A binder at this site had to satisfy the exposed backbone of a strand edge while covering a neighbouring leucine-rich helical surface bordered by charged side chains. The target was a CinA family protein from Streptosporangiaceae, possibly a single domain of it. All structures and binding effects here were computed, not measured.

Target sequence: MIALLAGRGETVAVAESLTAGLIGAALTTPPGASAAFTGGVLSYATELKRRLLGVPSDLLEREGAVHPGVAAAMAAGVRELTGATYGLAATGVAGPDPQDGKPVGTVHLAVSGPAGRVWHRDLHLNGTREEIRRCTANEAVDLLRAALEPSPEEHSG

Starting 64-residue minibinder: FTVRFLVAGGFPYMFVFDDDDLENPLAIVLATMPEIIEKAIRRVFEDSEERAEANIRRFRRLIN

This is the structural model for those sequences.
Amino acid sequence: MIALLAGRGETVAVAESLTAGLIGAALTTPPGASAAFTGGVLSYATELKRRLLGVPSDLLEREGAVHPGVAAAMAAGVRELTGATYGLAATGVAGPDPQDGKPVGTVHLAVSGPAGRVWHRDLHLNGTREEIRRCTANEAVDLLRAALEPSPEEHSG
Amino acid sequence: FTVRFLVAGGFPYMFVFDDDDLENPLAIVLATMPEIIEKAIRRVFEDSEERAEANIRRFRRLIN
């Protein structure tokens, strides 16, 4: 993953909530990751999602932090904050309790890229808190890989 | 909001925004370039240019 970005002269930043840094860790495990990884935001508080990442306050008030539009806004916000080529975001419910009216295992992923392009993925995971967080990190990296593929395939939803 | 800088003499730069007097982390920011941290500080302290500049000056002193 990082080697592909580096070979293209491109960079990535991450915006995490439920995964608490697991996405950034997965991306930066290979040596030389600093060539392609520009930064990350772990945002626990709703107000800092707004201030740091530009997530609209009306969206957060209506839908809570676990929503596909919030994931997309987090990805765009971290991309803009850091100047990265791609922003990658995850928000969801790791448990043990539901959050924002959403059941445990609800996860929304987004990638924001050049020319206003957005990739997204919605997950409904089972497992423990740790299993959900780890699976989310793996799926987030996979979504970024899909966004980097040479064929221009667009997916809605 | 209060700011803690976690500078280990290395890369990336990292800082934590905490709730006042509660020491509960509200957000953590990591960045490979110091100007990203400065931008984040300005965003968090959107209501006080004075506090933003004070924290930016403190950050700059720690990384030199």

The binder's third strand paired, through Leu26, Ile28, Leu30 and the adjoining Thr32, with the target backbone between Thr38 and Ala45. Its first helix lay against target Leu48, Leu52, Leu81 and Thr82, while binder Phe1, Glu46 and Asp47 gathered around target Arg51.

## Trial 1: positions 11, 17 and 44

Phenylalanine 11 to tyrosine, phenylalanine 17 to leucine and valine 44 to tryptophan together placed the predicted binding below that of the starting design. Binder positions 17 and 44 both lost contact with target Leu52, and Leu26 lost its backbone hydrogen bond to target Ala45. Position 11 made no lasting contact either way. Uncovering Leu52 may have been the cost.

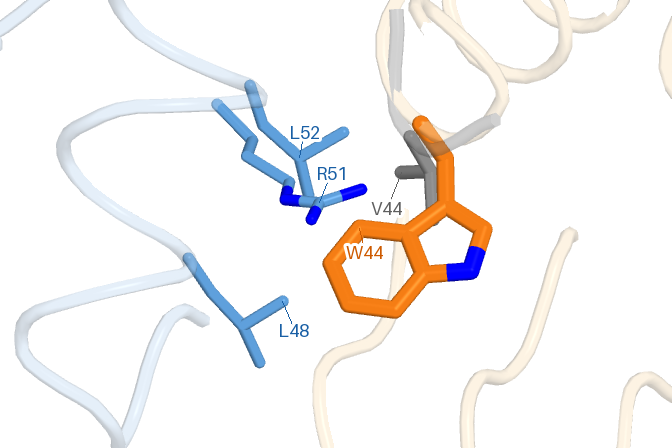
Valine 44 to tryptophan near target Leu48, Arg51 and Leu52, with the old side chain gray, the new one orange and target residues blue. These views use one predicted model apiece and draw its polar contacts as dashes; the description keeps to bonds found in a majority of the models.

## Trial 2: positions 32, 40 and 44

With threonine 32 to phenylalanine, alanine 40 to isoleucine and valine 44 to aspartate, predicted affinity was lower. In the binder's loop, Phe32 reached target Ser34 and Phe37 but gave up threonine's extra hydrogen bond to target Thr38. Helix residue Ile40 met target Leu81, while Asp44 left target Leu48 and Leu52. A carboxylate probably suited those leucines poorly, though it was not tested alone.

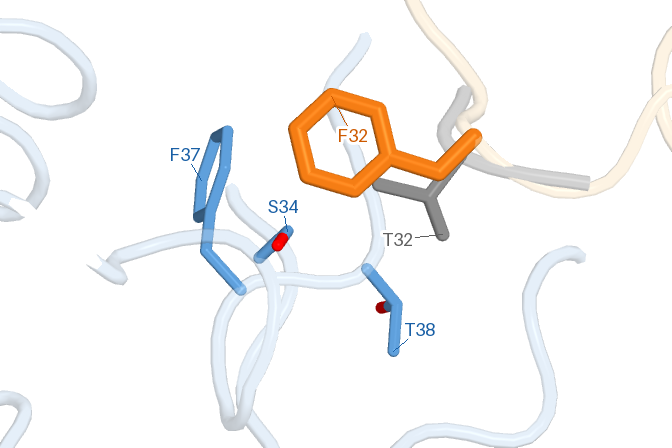
Threonine 32 to phenylalanine beside target Ser34, Phe37 and Thr38.

## Trial 3: positions 27, 43 and 46

Alanine 27 to valine, arginine 43 to histidine and glutamate 46 to arginine had essentially no effect on predicted binding. Binder Val27 added contacts with target Ser43 and Leu52. His43 lost the salt bridge to target Glu80, and Arg46 put a positive charge beside target Arg50 and Arg51. Either gains offset losses or those charge pairs mattered little.

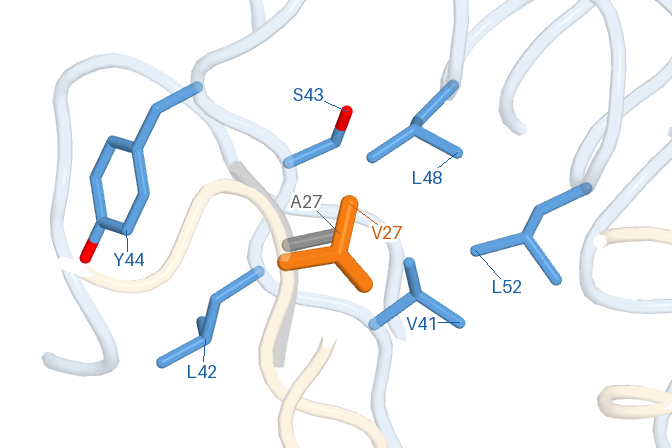
Alanine 27 to valine near target Ser43, Leu48 and Leu52.

## Trial 4: position 27

Swapping alanine 27 to lysine gave a weaker predicted binder. The alanine had pointed from the pairing strand toward target Leu48, whereas lysine touched target Ser43 instead. Binder Val29 and Val44 also lost leucine contacts. A long, charged side chain apparently fitted badly in this nonpolar space.

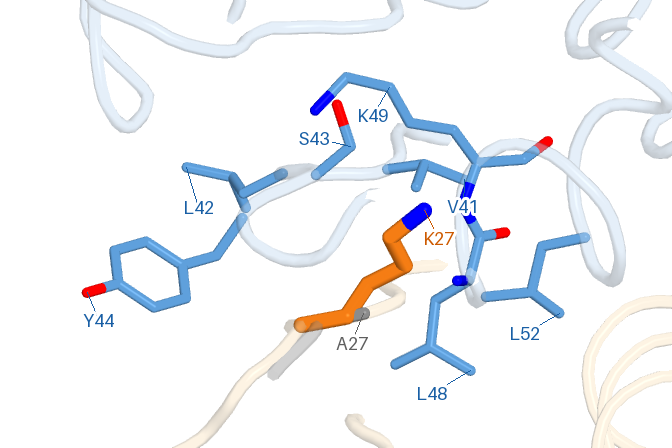
Alanine 27 to lysine near target Ser43, Leu48, Lys49 and Leu52.

## Trial 5: positions 25, 43 and 46

Introduced together, proline 25 to leucine, arginine 43 to tyrosine and glutamate 46 to proline severely impaired predicted binding. The complex could not be modelled reliably, so there were no new contacts to read. The edits removed salt bridges to target Glu80, Arg50 and Arg51 and changed backbone freedom in the binder's loops, leaving the cause unresolved.

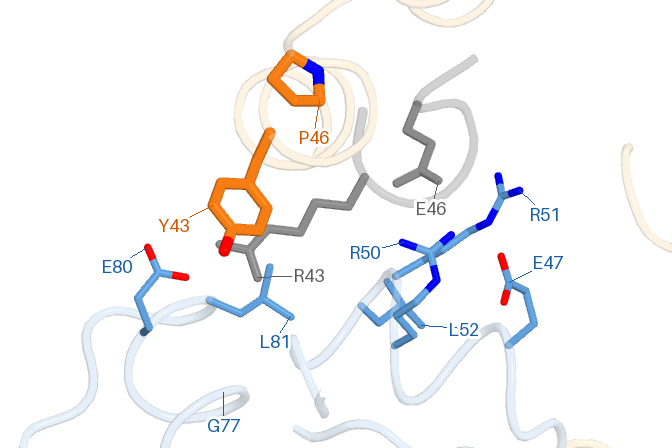
Arginine 43 to tyrosine and glutamate 46 to proline, overlaid on the earlier pose near target Arg50, Arg51, Leu52 and Glu80.

## Trial 6: position 1

The phenylalanine 1 to aspartate variant was a keeper, predicted to bind far better. At the binder's N-terminus, the ring had rested against target Leu48 and Arg51. Aspartate formed a salt bridge with that arginine, while binder Glu46 and Asp47 lost theirs. The new pairing may have been better placed, but this exchange hardly explained so large a gain. The Asp1 variant became the best design so far.

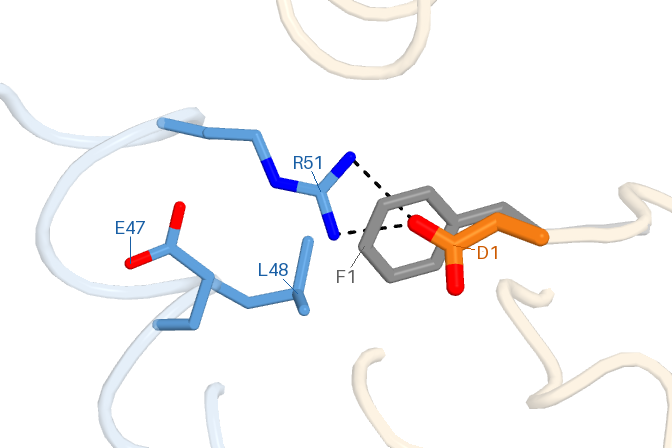
Phenylalanine 1 to aspartate beside target Glu47, Leu48 and Arg51.

## Trial 7: position 26

Leucine 26 to glutamate came out level with the best design so far in predicted binding. Both residues hydrogen-bonded through their backbone to target Tyr44 and Ala45 and touched target Ala45 and Leu48. This strand position seemed to work mainly through its backbone.

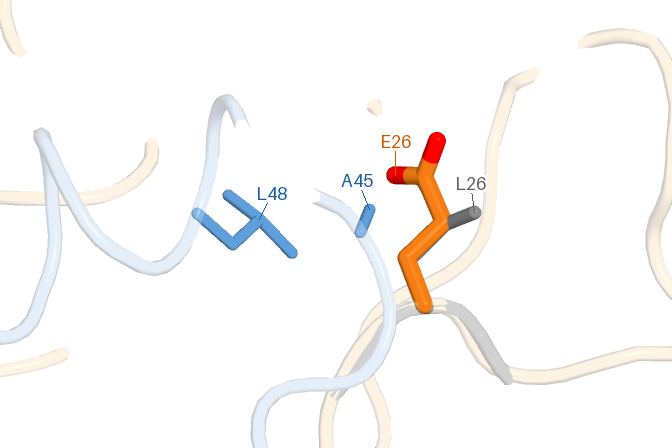
Leucine 26 to glutamate beside target Ala45 and Leu48.

## Trial 8: position 39

For lysine 39 to arginine, computed affinity was about the same. In the Asp1 design, this helix lysine had made a salt bridge with target Glu80. Arginine lost it, hydrogen-bonded to the backbone of target Leu81 and still lay against that leucine. Binder Arg43 also let go of Glu80, suggesting that these bridges contributed little.

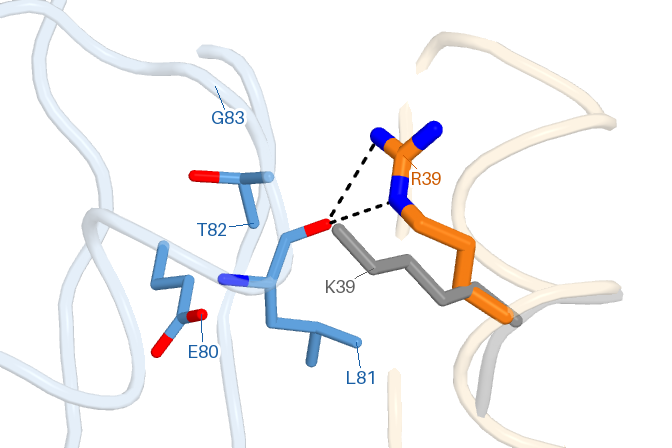
Lysine 39 to arginine near target Glu80, Leu81 and Thr82.

## Trial 9: position 30

Leucine 30 to isoleucine made no real difference to predicted binding. Isoleucine kept the strand's backbone hydrogen bond to target Gly40 but no longer reached target Phe37, so leucine's contact with that ring was probably worth little.

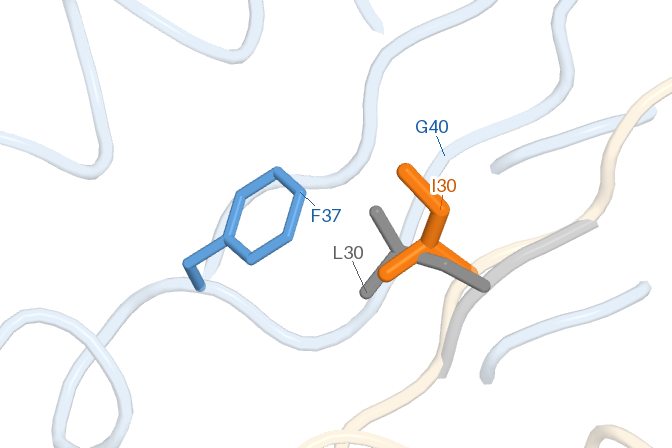
Leucine 30 to isoleucine near target Phe37 and Gly40.

## Trial 10: position 43

Changing arginine 43 to tyrosine left a design expected to bind much like the best design so far. Tyrosine lost the salt bridge to target Glu80 and the hydrogen bond to the backbone of target Leu52, yet still covered Leu52 and Leu81. Nonpolar contact seemed sufficient here, so this edit alone was unlikely to explain trial 5.

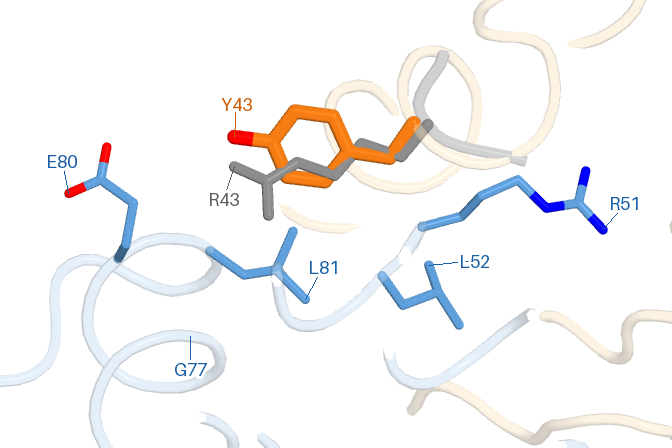
Arginine 43 to tyrosine near target Leu52, Glu80 and Leu81.

## Trial 11: positions 1, 28 and 43

Made together, aspartate 1 to glutamine, isoleucine 28 to valine and arginine 43 to leucine left predicted binding about unchanged. Binder Val28 preserved the pairing with target Leu42, and Leu43 still touched target Leu52. Gln1 only grazed target Arg51, but binder Glu46 regained its salt bridge there, perhaps compensating.

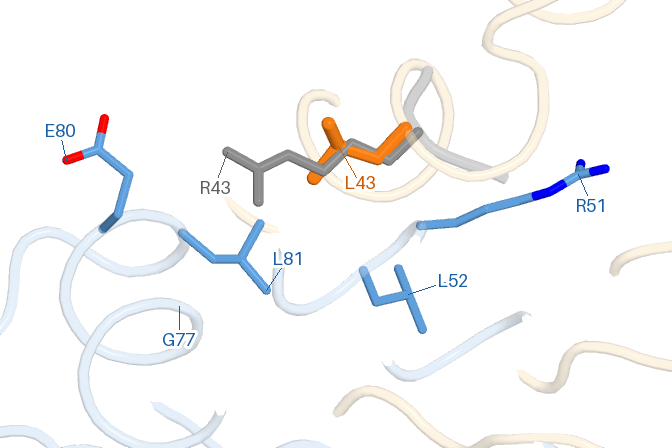
Arginine 43 to leucine near target Arg51, Leu52 and Leu81.

## Trial 12: position 1

The aspartate 1 to tyrosine variant was one to drop, with far worse predicted binding. Tyrosine traded the salt bridge for ring contacts with target Leu48 and Arg51, much like the original phenylalanine. Binder Glu46 and Asp47 paired with Arg51 again, while Val29 lost target Val41. In this background, a polar terminus seemed preferable to an aromatic one.

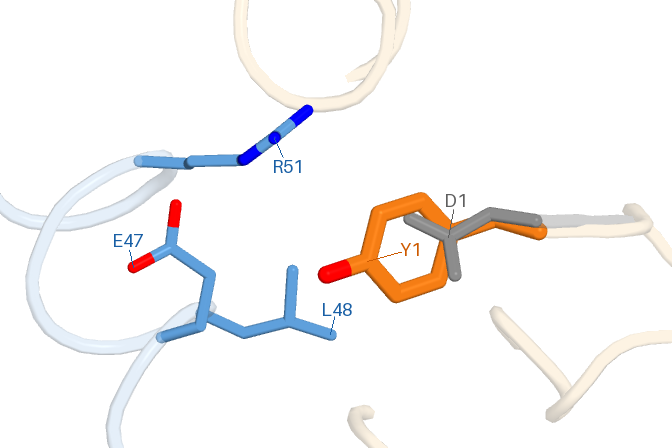
Aspartate 1 to tyrosine beside target Glu47, Leu48 and Arg51.

## Trial 13: positions 27, 31 and 36

Alanine 27 to tyrosine, alanine 31 to leucine and isoleucine 36 to phenylalanine put predicted binding far below the best design so far. Binder Tyr27 made extensive contacts, including a hydrogen bond to target Ser43. Leu31 reached target Gly39 and Leu81, and Phe36 stayed on target Thr82. However, binder Leu26 lost its backbone bond to target Ala45, and Val29 left target Leu52. The combined bulk may have wedged the surfaces apart.

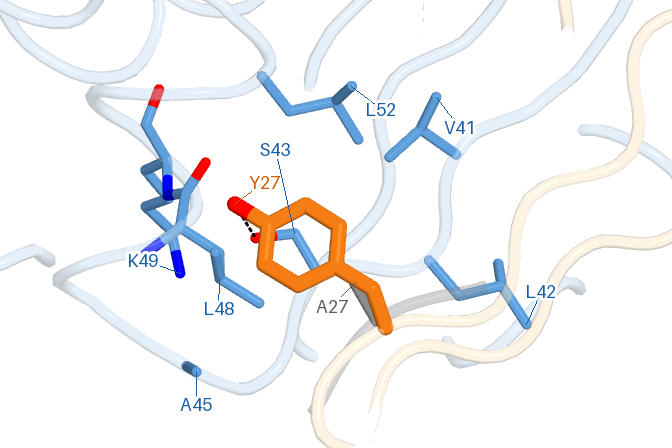
Alanine 27 to tyrosine among target Val41, Ser43, Ala45, Leu48, Lys49 and Leu52.

## Trial 14: positions 1, 30 and 55

With aspartate 1 to phenylalanine, leucine 30 to tyrosine and asparagine 55 to isoleucine, predicted affinity was higher. Binder Tyr30 kept its backbone bond and spread across target Phe37, Gly39 and Gly40, where the glycines left room for a flat ring. Binder Phe11 also met Phe37. Phe1 returned to target Leu48 and Arg51, and Ile55, in the second helix, made no lasting contact.

Since Phe1 had earlier fared much worse than aspartate, Tyr30 was the likeliest source of the gain, though an indirect effect of Ile55 remained possible. All three edits were carried forward as the best design so far.

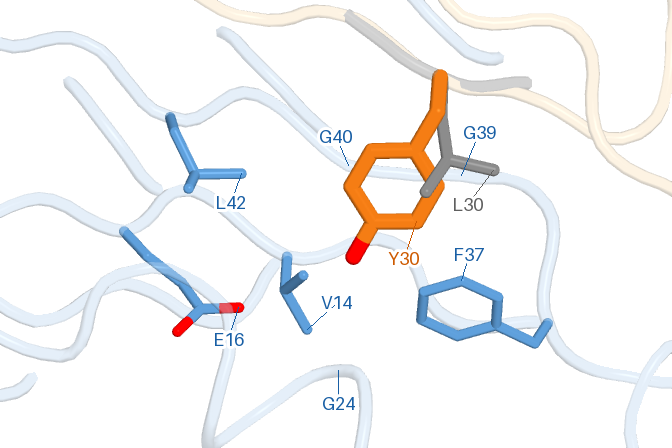
Leucine 30 to tyrosine near target Glu16, Phe37, Gly39 and Gly40.

## Trial 15: position 25

Proline 25 to valine greatly weakened predicted binding, and no dependable complex emerged. The proline had only brushed target Tyr44, so contacts did not explain the loss. It directly preceded the pairing strand and may have held that strand's entrance in shape, which would also fit trial 5.

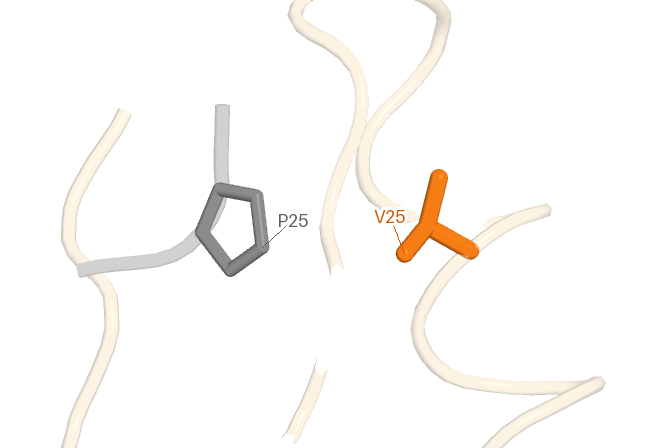
Proline 25 to valine, overlaid on the earlier pose, with no target residue close enough to draw.

## Trial 16: position 39

Swapping lysine 39 to isoleucine left predicted binding about where it was. Isoleucine gave up the polar bonds to target Glu80 but stayed against target Leu81, which binder Ile36 now touched too. As with arginine, covering the leucine seemed enough.

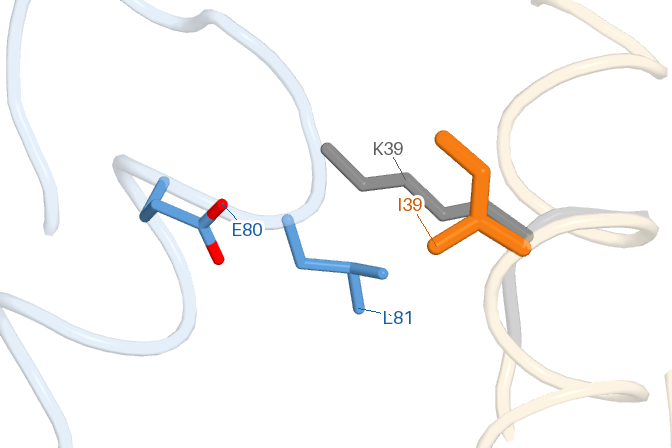
Lysine 39 to isoleucine beside target Glu80 and Leu81.

## Trial 17: positions 31, 39 and 45

Introducing alanine 31 to leucine, lysine 39 to tyrosine and phenylalanine 45 to tyrosine impaired predicted binding. Binder Leu31 met target Phe37 while Phe11 lost it, and Thr32 lost its backbone bond to target Thr38. Tyr39 scarcely reached target Leu81, and position 45 remained marginal. A new hydrogen bond from binder Tyr30 to target Glu16 apparently did not make up for the disturbed pairing.

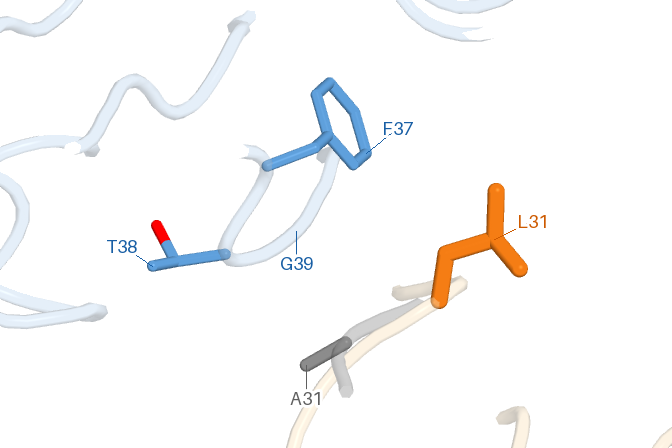
Alanine 31 to leucine near target Phe37, Thr38 and Gly39.

## What the target wants

The best design overall came from trial 14 and was predicted to bind far better than the start, with a confidently modelled interface. It differed only by leucine 30 to tyrosine and asparagine 55 to isoleucine.

Final sequence: FTVRFLVAGGFPYMFVFDDDDLENPLAIVYATMPEIIEKAIRRVFEDSEERAEAIIRRFRRLIN

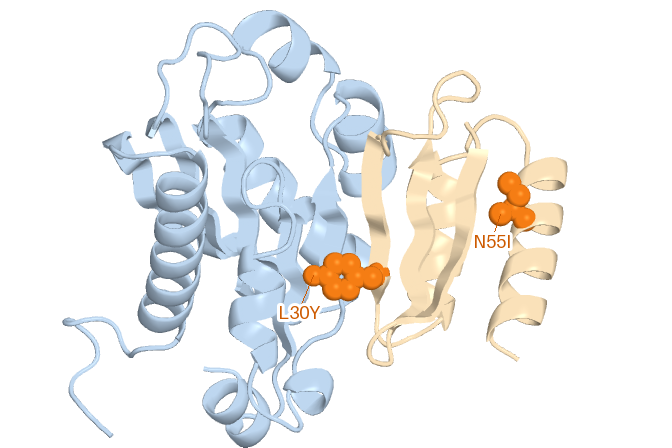
The final complex, with the target pale blue, the binder pale orange and the side chains changed from the start as orange spheres.

The predictions favored intact backbone pairing through binder positions 26, 28, 30 and 32, preceded by Pro25. They favored a small nonpolar residue at 27, alanine at 31 and probably tyrosine at 30, over target Phe37 and the glycines. The best designs kept Phe17, Val29 and Val44 for the target's nonpolar patch. Positions 39 and 43 tolerated varied side chains that still reached target Leu81 or Leu52, with no evident need to pair with Glu80.

Beside target Arg51, aspartate at position 1 beat both aromatics in single edits, although it was never tried with Tyr30. The predictions argued against replacing Pro25 or putting lysine at 27 and, less directly, against tryptophan or aspartate at 44 and bulk at 27 or 31 that gained contacts at the expense of strand pairing.